The target is a probable chorismate pyruvate-lyase from Shewanella loihica. Its binding site spans several β-strands and a neighbouring helix.

Target sequence: MSVTRLSFPYGESIQWHSPDQIPQLPPSPFREWLLASGSLTQKLKSHCNQFEVKVLGEAMLPPFPGELPHQGQAWIREVLLCLDGIPWVFARTLVPGAMMDSAQDNFLSLGTRPLGELLFTSGDFTPGKIEVGEFTACDSLAKLIDSLEQESHHPLWGRRRYFSHGDQQLIVSEIFLPKARQLIDRLA

Starting nanobody: EVQVVESGGGLVQPGGSLRLSCAASGFSFSSIGPVMGWYRQAPGNQHERVAIILGVDFTHYPDSVKGRFTISRDNAKNTGYLQMNSLKSEDTAVYYCAASEGVFSDDEYWGQGTQVTVSS

This is the structural model for those sequences.
């Protein structure tokens, strides 16, 4: 399995794999959340009274090397998806500049709305395969987790998904945070 | 050169209020993904974080101050704030502002502290 050169988060080398290629996926019930084929946002909303998107940052920036196949600027948005005040998911979205030129109003006016609603309800985007990755010894995520005052008892797991619009693709990566894992494991 | 400077400390009676300010220079709270936190340290103790604001508007507080303290930021003035209400004697400490340009930044900038004393 070749290592994807997607430097996420922030210069860390993360190996992304098809779920079929990983010998030990996390057990149920968490596996079903990691591999959910529909809108993860809708699944999250169905498990809370108050769903909030907290934007950490949003800008036109160059992606990390290997994150996108082409050089140039991308719209990058990082958020926490919070259920009843608890951060469950860190999400990073990359939209190539070329795609922004053709669909920019939807992304620039997004505000605190969940991106998943745009991607799954607009009819303009075709969801691709889900890849998963285990985040071990990831200093950047450890800093985030410490800032959130969460404790990790398991390796972190994330997923990424490509969404197609014409001949362009955007990437959504979603990392389940420790408190989310704990709460999901209790749903058994 | 990045600097942060706290102000607004002082002596207050139990039940009173204070607002601390954290003025930044060489660093912009309008940057992408900024972080600002308030910490306190009483003599002989380790410092304790009492508030943090991440990015645009995510905030977090420990239970000891939740509901009494509010962190905020005014990007136009490049200044963060800590509103402290219903103060108790155990809130007596030196309060420090700490800031960084992003959640994942290696650099964190600390002020020199401002004394808050809650006493009858």
């Amino acid at each position: 399995m070749s290592v994807t050169r997607l430097s996420f988060p922030y210069g860390e080398s993360i190996q992304w794999h098809s779920p079929d290629q990983i010998p030990q996926l996390p057990p149920s019930p968490f596996r079903e959340w990691l591999l959910a084929s529909g809108s993860l946002t809708q699944k999250l909303k169905s498990h809370c009274n108050q769903f909030e998107v907290k934007v950490l940052g949003e800008a036109m920036l160059p992606p990390f090397p290997g994150e996108l196949p082409h050089q140039g600027q991308a719209w990058i948005r990082e958020v926490l998806l919070c259920l009843d005040g608890i951060p469950w998911v860190f999400a990073r979205t990359l939209v190539p500049g070329a795609m922004m030129d053709s669909a920019q109003d939807n992304f620039l006016s997004l505000g605190t709305r969940p991106l998943g609603e745009l991607l799954f309800t607009s009819g303009d985007f075709t969801p691709g395969k889900i890849e998963v990755g285990e985040f071990t010894a990831c200093d950047s995520l450890a800093k985030l987790i410490d800032s959130l005052e969460q404790e990790s008892h398991h390796p972190l797991w994330g997923r990424r998904r490509y969404f197609s619009h014409g001949d362009q693709q955007l990437i959504v990566s979603e990392i389940f945070l420790p408190k989310a894992r704990q709460l999901i494991d209790r749903l058994a | 050169e990045v600097q942060v400077v706290e102000s607004g400390g002082g002596l207050v009676q139990p039940g009173g209020s204070l607002r601390l300010s954290c003025a930044a220079s060489g660093f912009s709270f309008s940057s992408i993904g900024p972080v600002m936190g308030w910490y306190r340290q009483a003599p002989g103790n380790q410092h304790e974080r009492v508030a943090i604001i991440l990015g645009v508007d995510f905030t977090h507080y420990p239970d000891s101050v939740k509901g009494r303290f509010t962190i905020s930021r005014d990007n136009a003035k490049n200044t963060g704030y800590l509103q402290m209400n219903s103060l108790k004697s155990e809130d007596t400490a030196v309060y420090y502002c700490a800031a960084s340009e992003g959640v994942f930044s290696d650099d964190e900038y600390w002020g020199q502290g401002t004394q808050v004393t809650v006493s009858s």

Numbering is sequential along each chain. All structures and binding outcomes here come from computation, not measurement. Each variant is compared with the parent sequence, the best design so far.

## Position 54

Is L54→F, at a CDR2 leucine resting on target S147, likely to strengthen binding? No, it probably weakens it greatly. No reliable pose emerges, so the reason is uncertain, but the ring may be too bulky beside the helix.

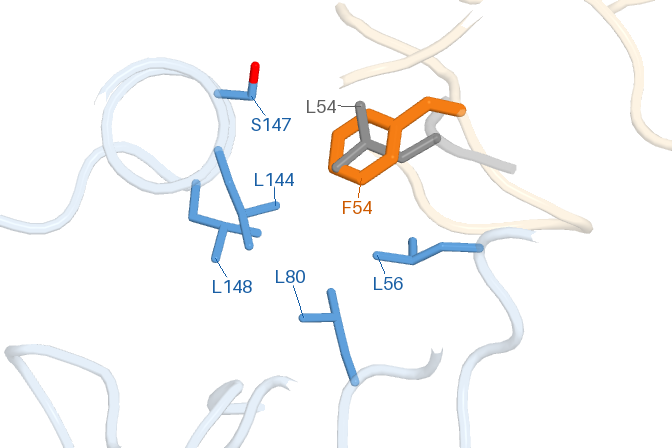
L54→F near target L80, L144 and S147, with the old side chain gray, the new one orange and target residues blue. Dashes in these pictures mark polar contacts in a single prediction; the discussion ignores those that don't recur across predictions.

## Position 32

In CDR1, I32 lies against target G57, A59 and L61. Is the nanobody a worse binder after I32→T? No, it is predicted to bind about the same. Threonine touches target L6 and A59. Binder G33 loses its backbone hydrogen bond to target L56, perhaps offset by a new salt bridge from binder E101 to target R5.

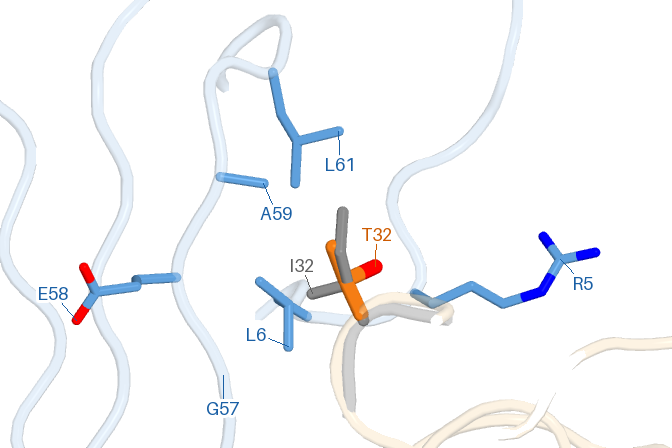
I32→T beside target L6, G57, A59 and L61.

## Position 105

True or false: S105→W, at a CDR3 serine that only grazes target K143, weakens binding? False, predicted binding strengthens, and the mutation is kept. Tryptophan lies against target K143, hydrogen-bonds to it through the backbone, and also bonds to target S147. Its broad ring probably covers helix surface that serine cannot reach.

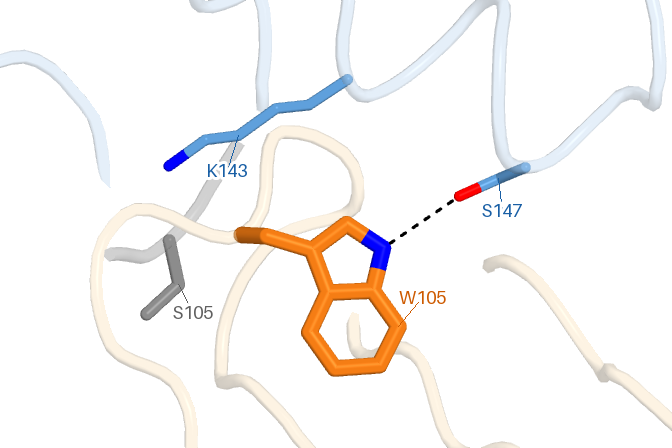
S105→W beside target K143 and S147.

## Position 32

Binder I32 now touches target G57, E58 and A59. Does I32→T reduce binding in this setting? No, modelled binding holds. Threonine hydrogen-bonds to target T4 while binder G33 again loses its backbone bond, possibly an even trade.

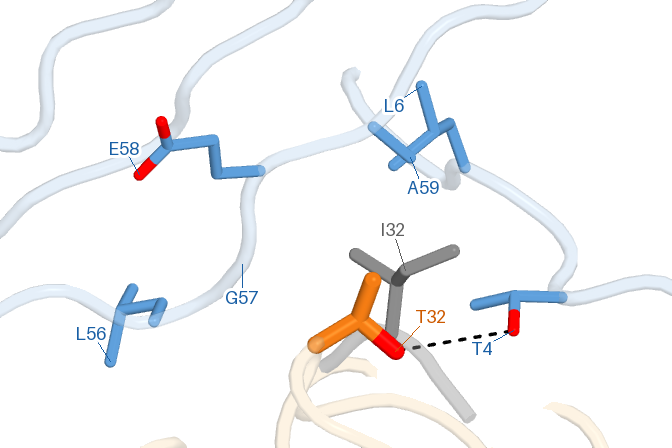
I32→T with target T4, G57, E58 and A59.

## Position 56

Binder V56 touches target V55 and pairs with its backbone. Is V56→L likely to strengthen binding? No, it is probably neutral. Leucine keeps both contacts, plausibly because backbone pairing works with either aliphatic side chain.

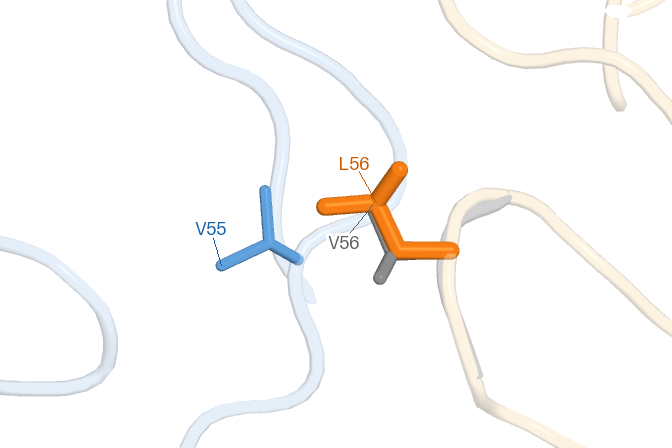
V56→L beside target V55.

## Positions 58, 60 and 104

Binder F58 meets target K54, L80, C82, P87 and L148; binder H60 meets target E149; and binder F104 meets target F8, F90, S140, L141 and L144. Is binding worse after F58→W + H60→N + F104→M? No, the prediction is about the same. W58 and M104 cover much the same largely hydrophobic patches, and N60 hydrogen-bonds to target E149. Individual gains and losses could be cancelling.

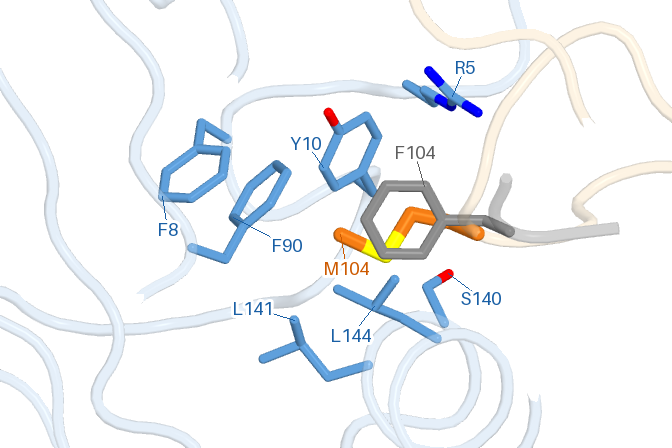
F104→M among target F8, Y10, F90, L141 and L144.

## Positions 29, 32 and 56

Binder F29 has no lasting contact, I32 touches target G57, E58 and A59, and binder V56 pairs with target V55. True or false: F29→L + I32→Y + V56→L weakens binding? False, it is predicted to strengthen, and all three enter the parent sequence. Y32 reaches target L61 and hydrogen-bonds to target E78, while contacts at the other two positions are unchanged. The tyrosine may help, but no single mutation can be credited.

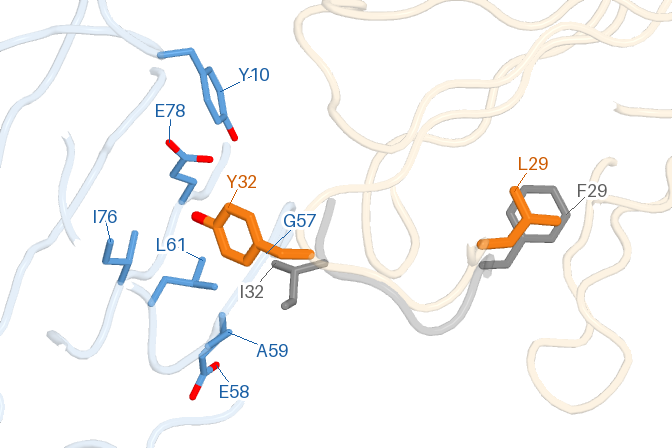
I32→Y and F29→L, with target G57, E58, L61 and E78.

## Positions 55, 58 and 105

Binder G55 skims target V55 and L56, binder F58 covers the patch around target L80, and binder W105 holds target K143 and S147. Does G55→V + F58→V + W105→Y reduce binding? Yes, predicted binding falls sharply. With no dependable pose, crowding at position 55 and lost aromatic surface are only possible explanations.

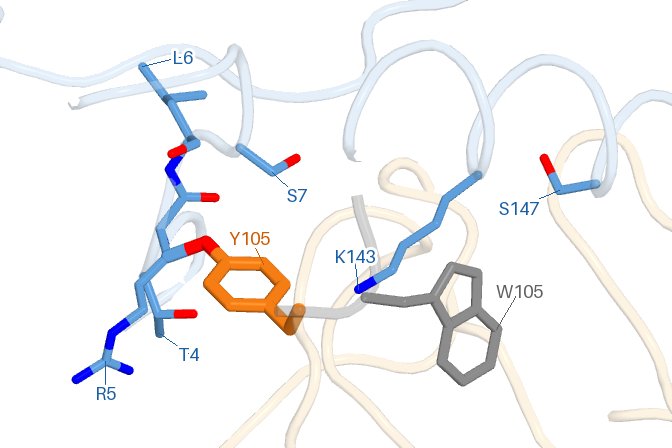
W105→Y with target R5, L6, K143 and S147.

## Position 32

Binder Y32 contacts target G57, E58 and L61 and hydrogen-bonds to target E78. Is Y32→T likely to strengthen binding? No, it probably weakens it. Threonine only brushes target L6 and G57, and binder G33 loses its backbone bond. It seems too short to replace the ring, although it matched isoleucine in earlier parent sequences.

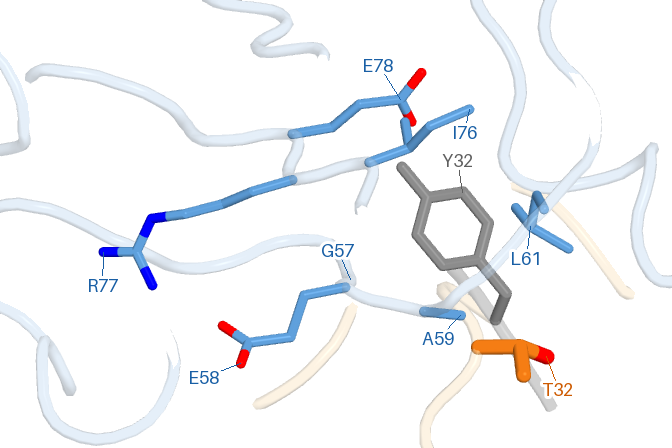
Y32→T beside target G57, E58, L61 and E78.

## Positions 57, 104 and 106

Binder D57 lightly touches target K54 and V55, binder F104 nestles among target Y10, F90, S140, L141 and L144, and binder D106 grazes target S140. Is binding worse after D57→Q + F104→I + D106→F? Yes, it is predicted to be far worse. Q57 gains hydrogen bonds to target V55, but I104 loses target F90, L141 and L144, and F106 makes little contact. Lost hydrophobic packing may contribute, though the effects cannot be separated.

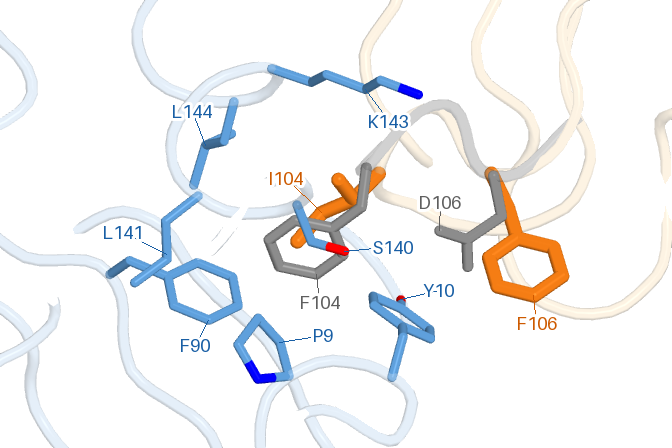
F104→I and D106→F near target Y10, F90, S140 and K143.

## Position 58

True or false: F58→M, replacing the ring against target K54, L80, C82, P87 and L148, weakens binding? True, computed binding is weaker. Methionine keeps all but C82, and binder Y32 loses its bond to target E78. A flexible chain probably fills this patch less well than an aromatic ring.

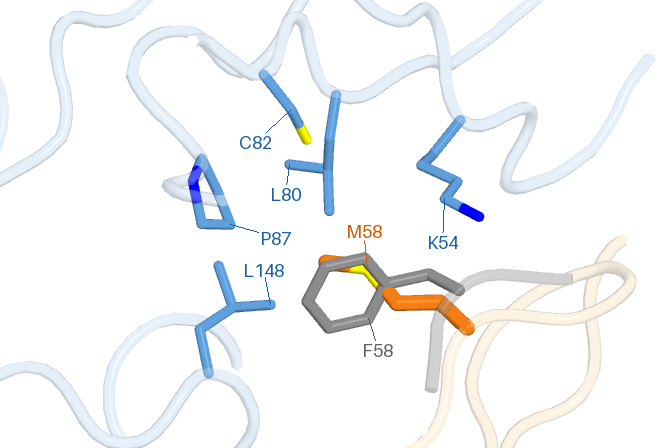
F58→M among target K54, L80, C82, P87 and L148.

## Position 57

Does D57→W, at an aspartate in marginal contact with target K54 and V55, reduce binding? Yes, the predicted loss is large. Tryptophan settles against target V55 and T112, while binder G33 and V103 lose contacts with target L56. Aspartate's charge near target K54, or its effect on loop shape, may matter more than added surface.

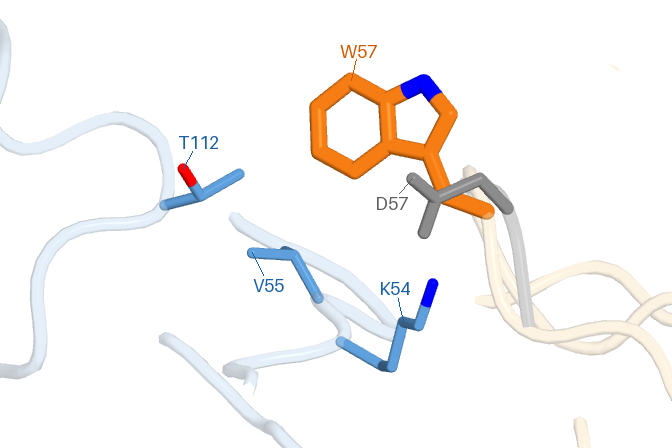
D57→W near target K54, V55 and T112.

## Position 57

Is D57→G, removing that same side chain from beside target K54 and V55, likely to strengthen binding? No, it probably weakens it greatly. No trustworthy pose is found. Since both large and tiny replacements fare badly, losing aspartate itself seems to be the problem.

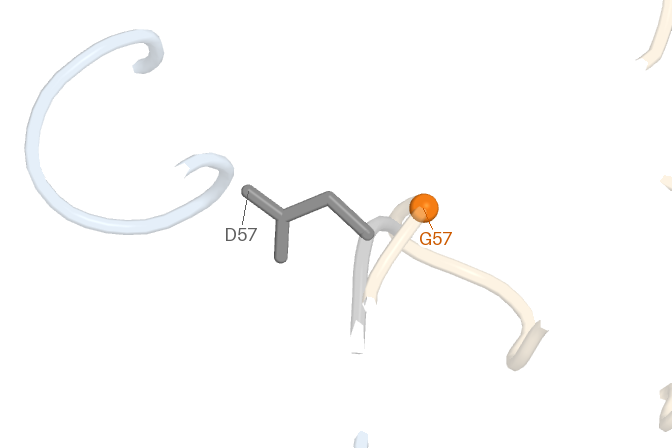
D57→G, with the old binder laid onto the new pose and no target residue close enough to draw.

## Position 32

Binder Y32 lies over target G57, E58 and L61 and bonds to target E78. Is the nanobody a worse binder after Y32→W? No, expected binding is about the same. Tryptophan spreads onto target A59, I76 and R77 and hydrogen-bonds to target Y10. Losing the E78 bond and binder G33's backbone bond may cancel that gain.

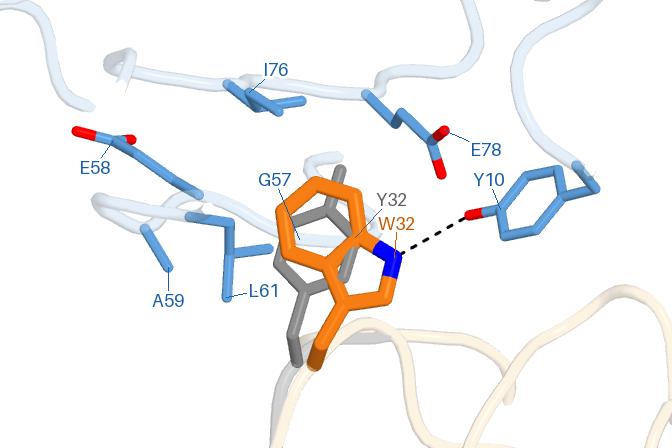
Y32→W beside target Y10, L61, I76 and E78.

## Position 60

True or false: H60→R, at a histidine leaning on target E149, weakens binding? False, predicted binding improves slightly, and the mutation is kept. Arginine retains that contact and hydrogen-bonds to the backbone of target G85, probably thanks to its longer reach. Binder D57 gains a salt bridge to target K54, while binder R49 loses one to target E149.

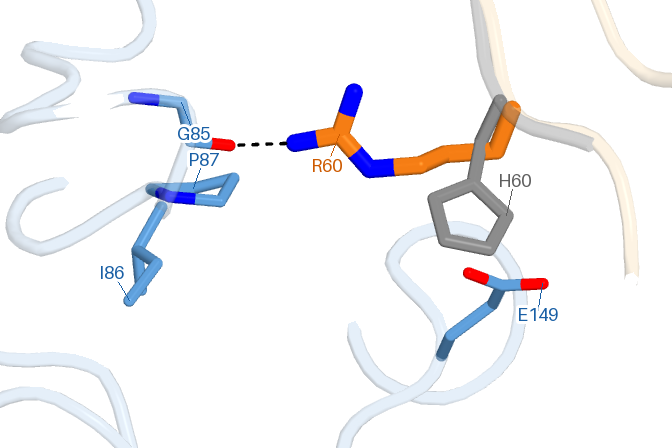
H60→R beside target G85, I86, P87 and E149.

## Position 55

Binder G55 scarcely contacts target V55 and L56. Does G55→V alone reduce binding? Yes, modelled binding drops steeply. No convincing pose remains, so contacts offer no explanation. The loop may need glycine's small size or backbone freedom, and this mutation could suffice to explain the earlier triple variant containing it.

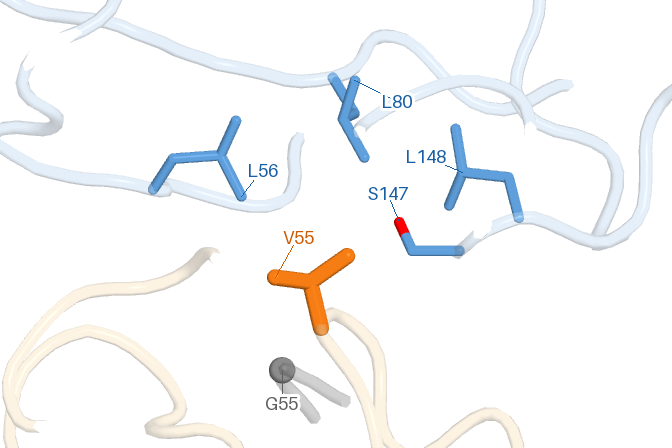
G55→V, with the old binder laid onto the new pose, near target L56, L80, S147 and L148.

## Position 60

Binder R60 bonds to target G85 and touches target E149. Is R60→M likely to strengthen binding? No, it probably weakens it. Methionine touches target L148 and E149 but cannot donate the hydrogen bond, a plausible cause. Binder R49 also shifts its salt bridge from target D146 to E149.

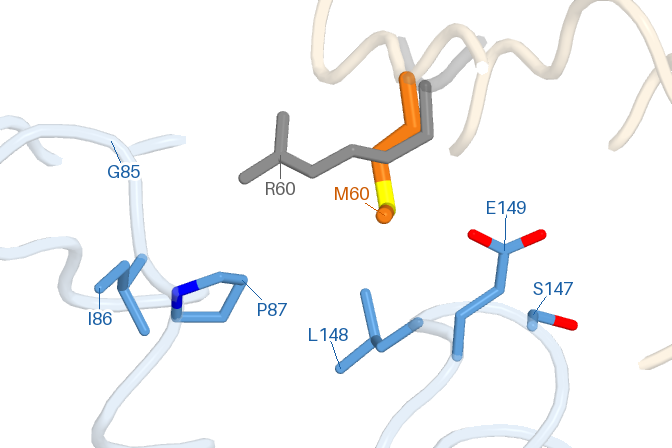
R60→M near target G85, L148 and E149.

## Position 32

Binder Y32 covers target G57, E58, A59 and L61 and bonds to target E78. Does the reversion Y32→I reduce binding? No, predicted binding holds. Isoleucine loses the hydrogen bond but reaches target I76 and R77, and binder D106 gains a salt bridge to target R5. Tyrosine's hydroxyl therefore appears dispensable, though the parent sequence keeps Y32.

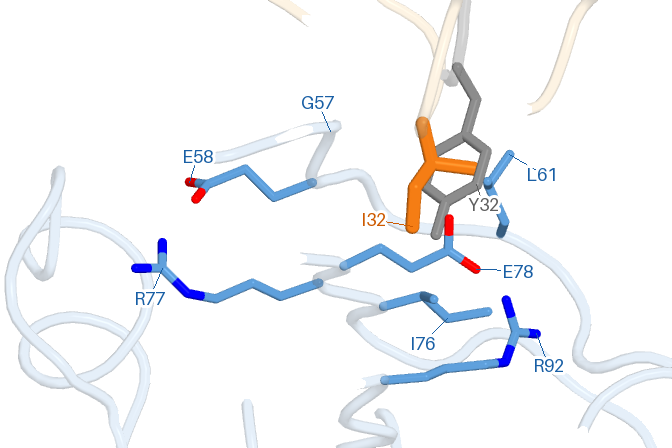
Y32→I beside target L61, I76, R77 and E78.

## The resulting design

The best design carries F29→L + I32→Y + V56→L + H60→R + S105→W. It is predicted to bind far better than the start, with a confidently modelled interface.

Final sequence: EVQVVESGGGLVQPGGSLRLSCAASGFSLSSYGPVMGWYRQAPGNQHERVAIILGLDFTRYPDSVKGRFTISRDNAKNTGYLQMNSLKSEDTAVYYCAASEGVFWDDEYWGQGTQVTVSS

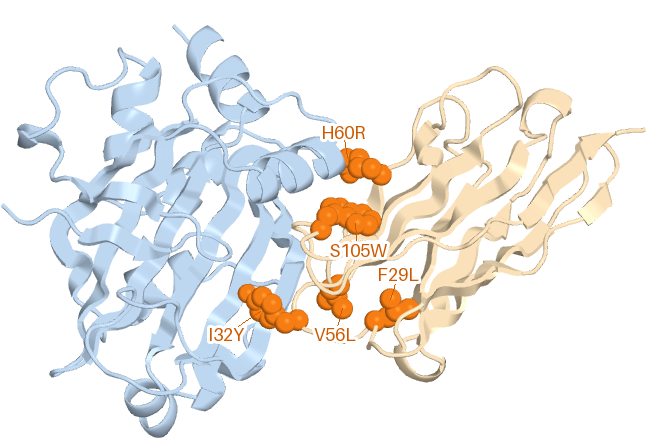
The final complex, with the target pale blue, the binder pale orange and side chains that differ from the start as orange spheres.

## What does this target want from a binder?

Along the target's helix, the predictions favor large CDR3 side chains: tryptophan at 105 against target K143 and S147, and a hydrophobic residue such as phenylalanine at 104, reaching target F90, L141 and L144.

In CDR2, they favor an aromatic ring at 58 over target L80, P87 and L148, aspartate at 57 near target K54 and, by a small margin over histidine, arginine at 60 reaching target G85. Binder position 56 pairs with the target backbone as either valine or leucine. In CDR1, tyrosine, tryptophan and isoleucine serve about equally at 32.

The predictions argue most strongly against enlarging binder L54 or G55 and against replacing D57, even though these residues make only modest contacts. They also disfavor methionine at 58 or 60, and threonine in place of Y32.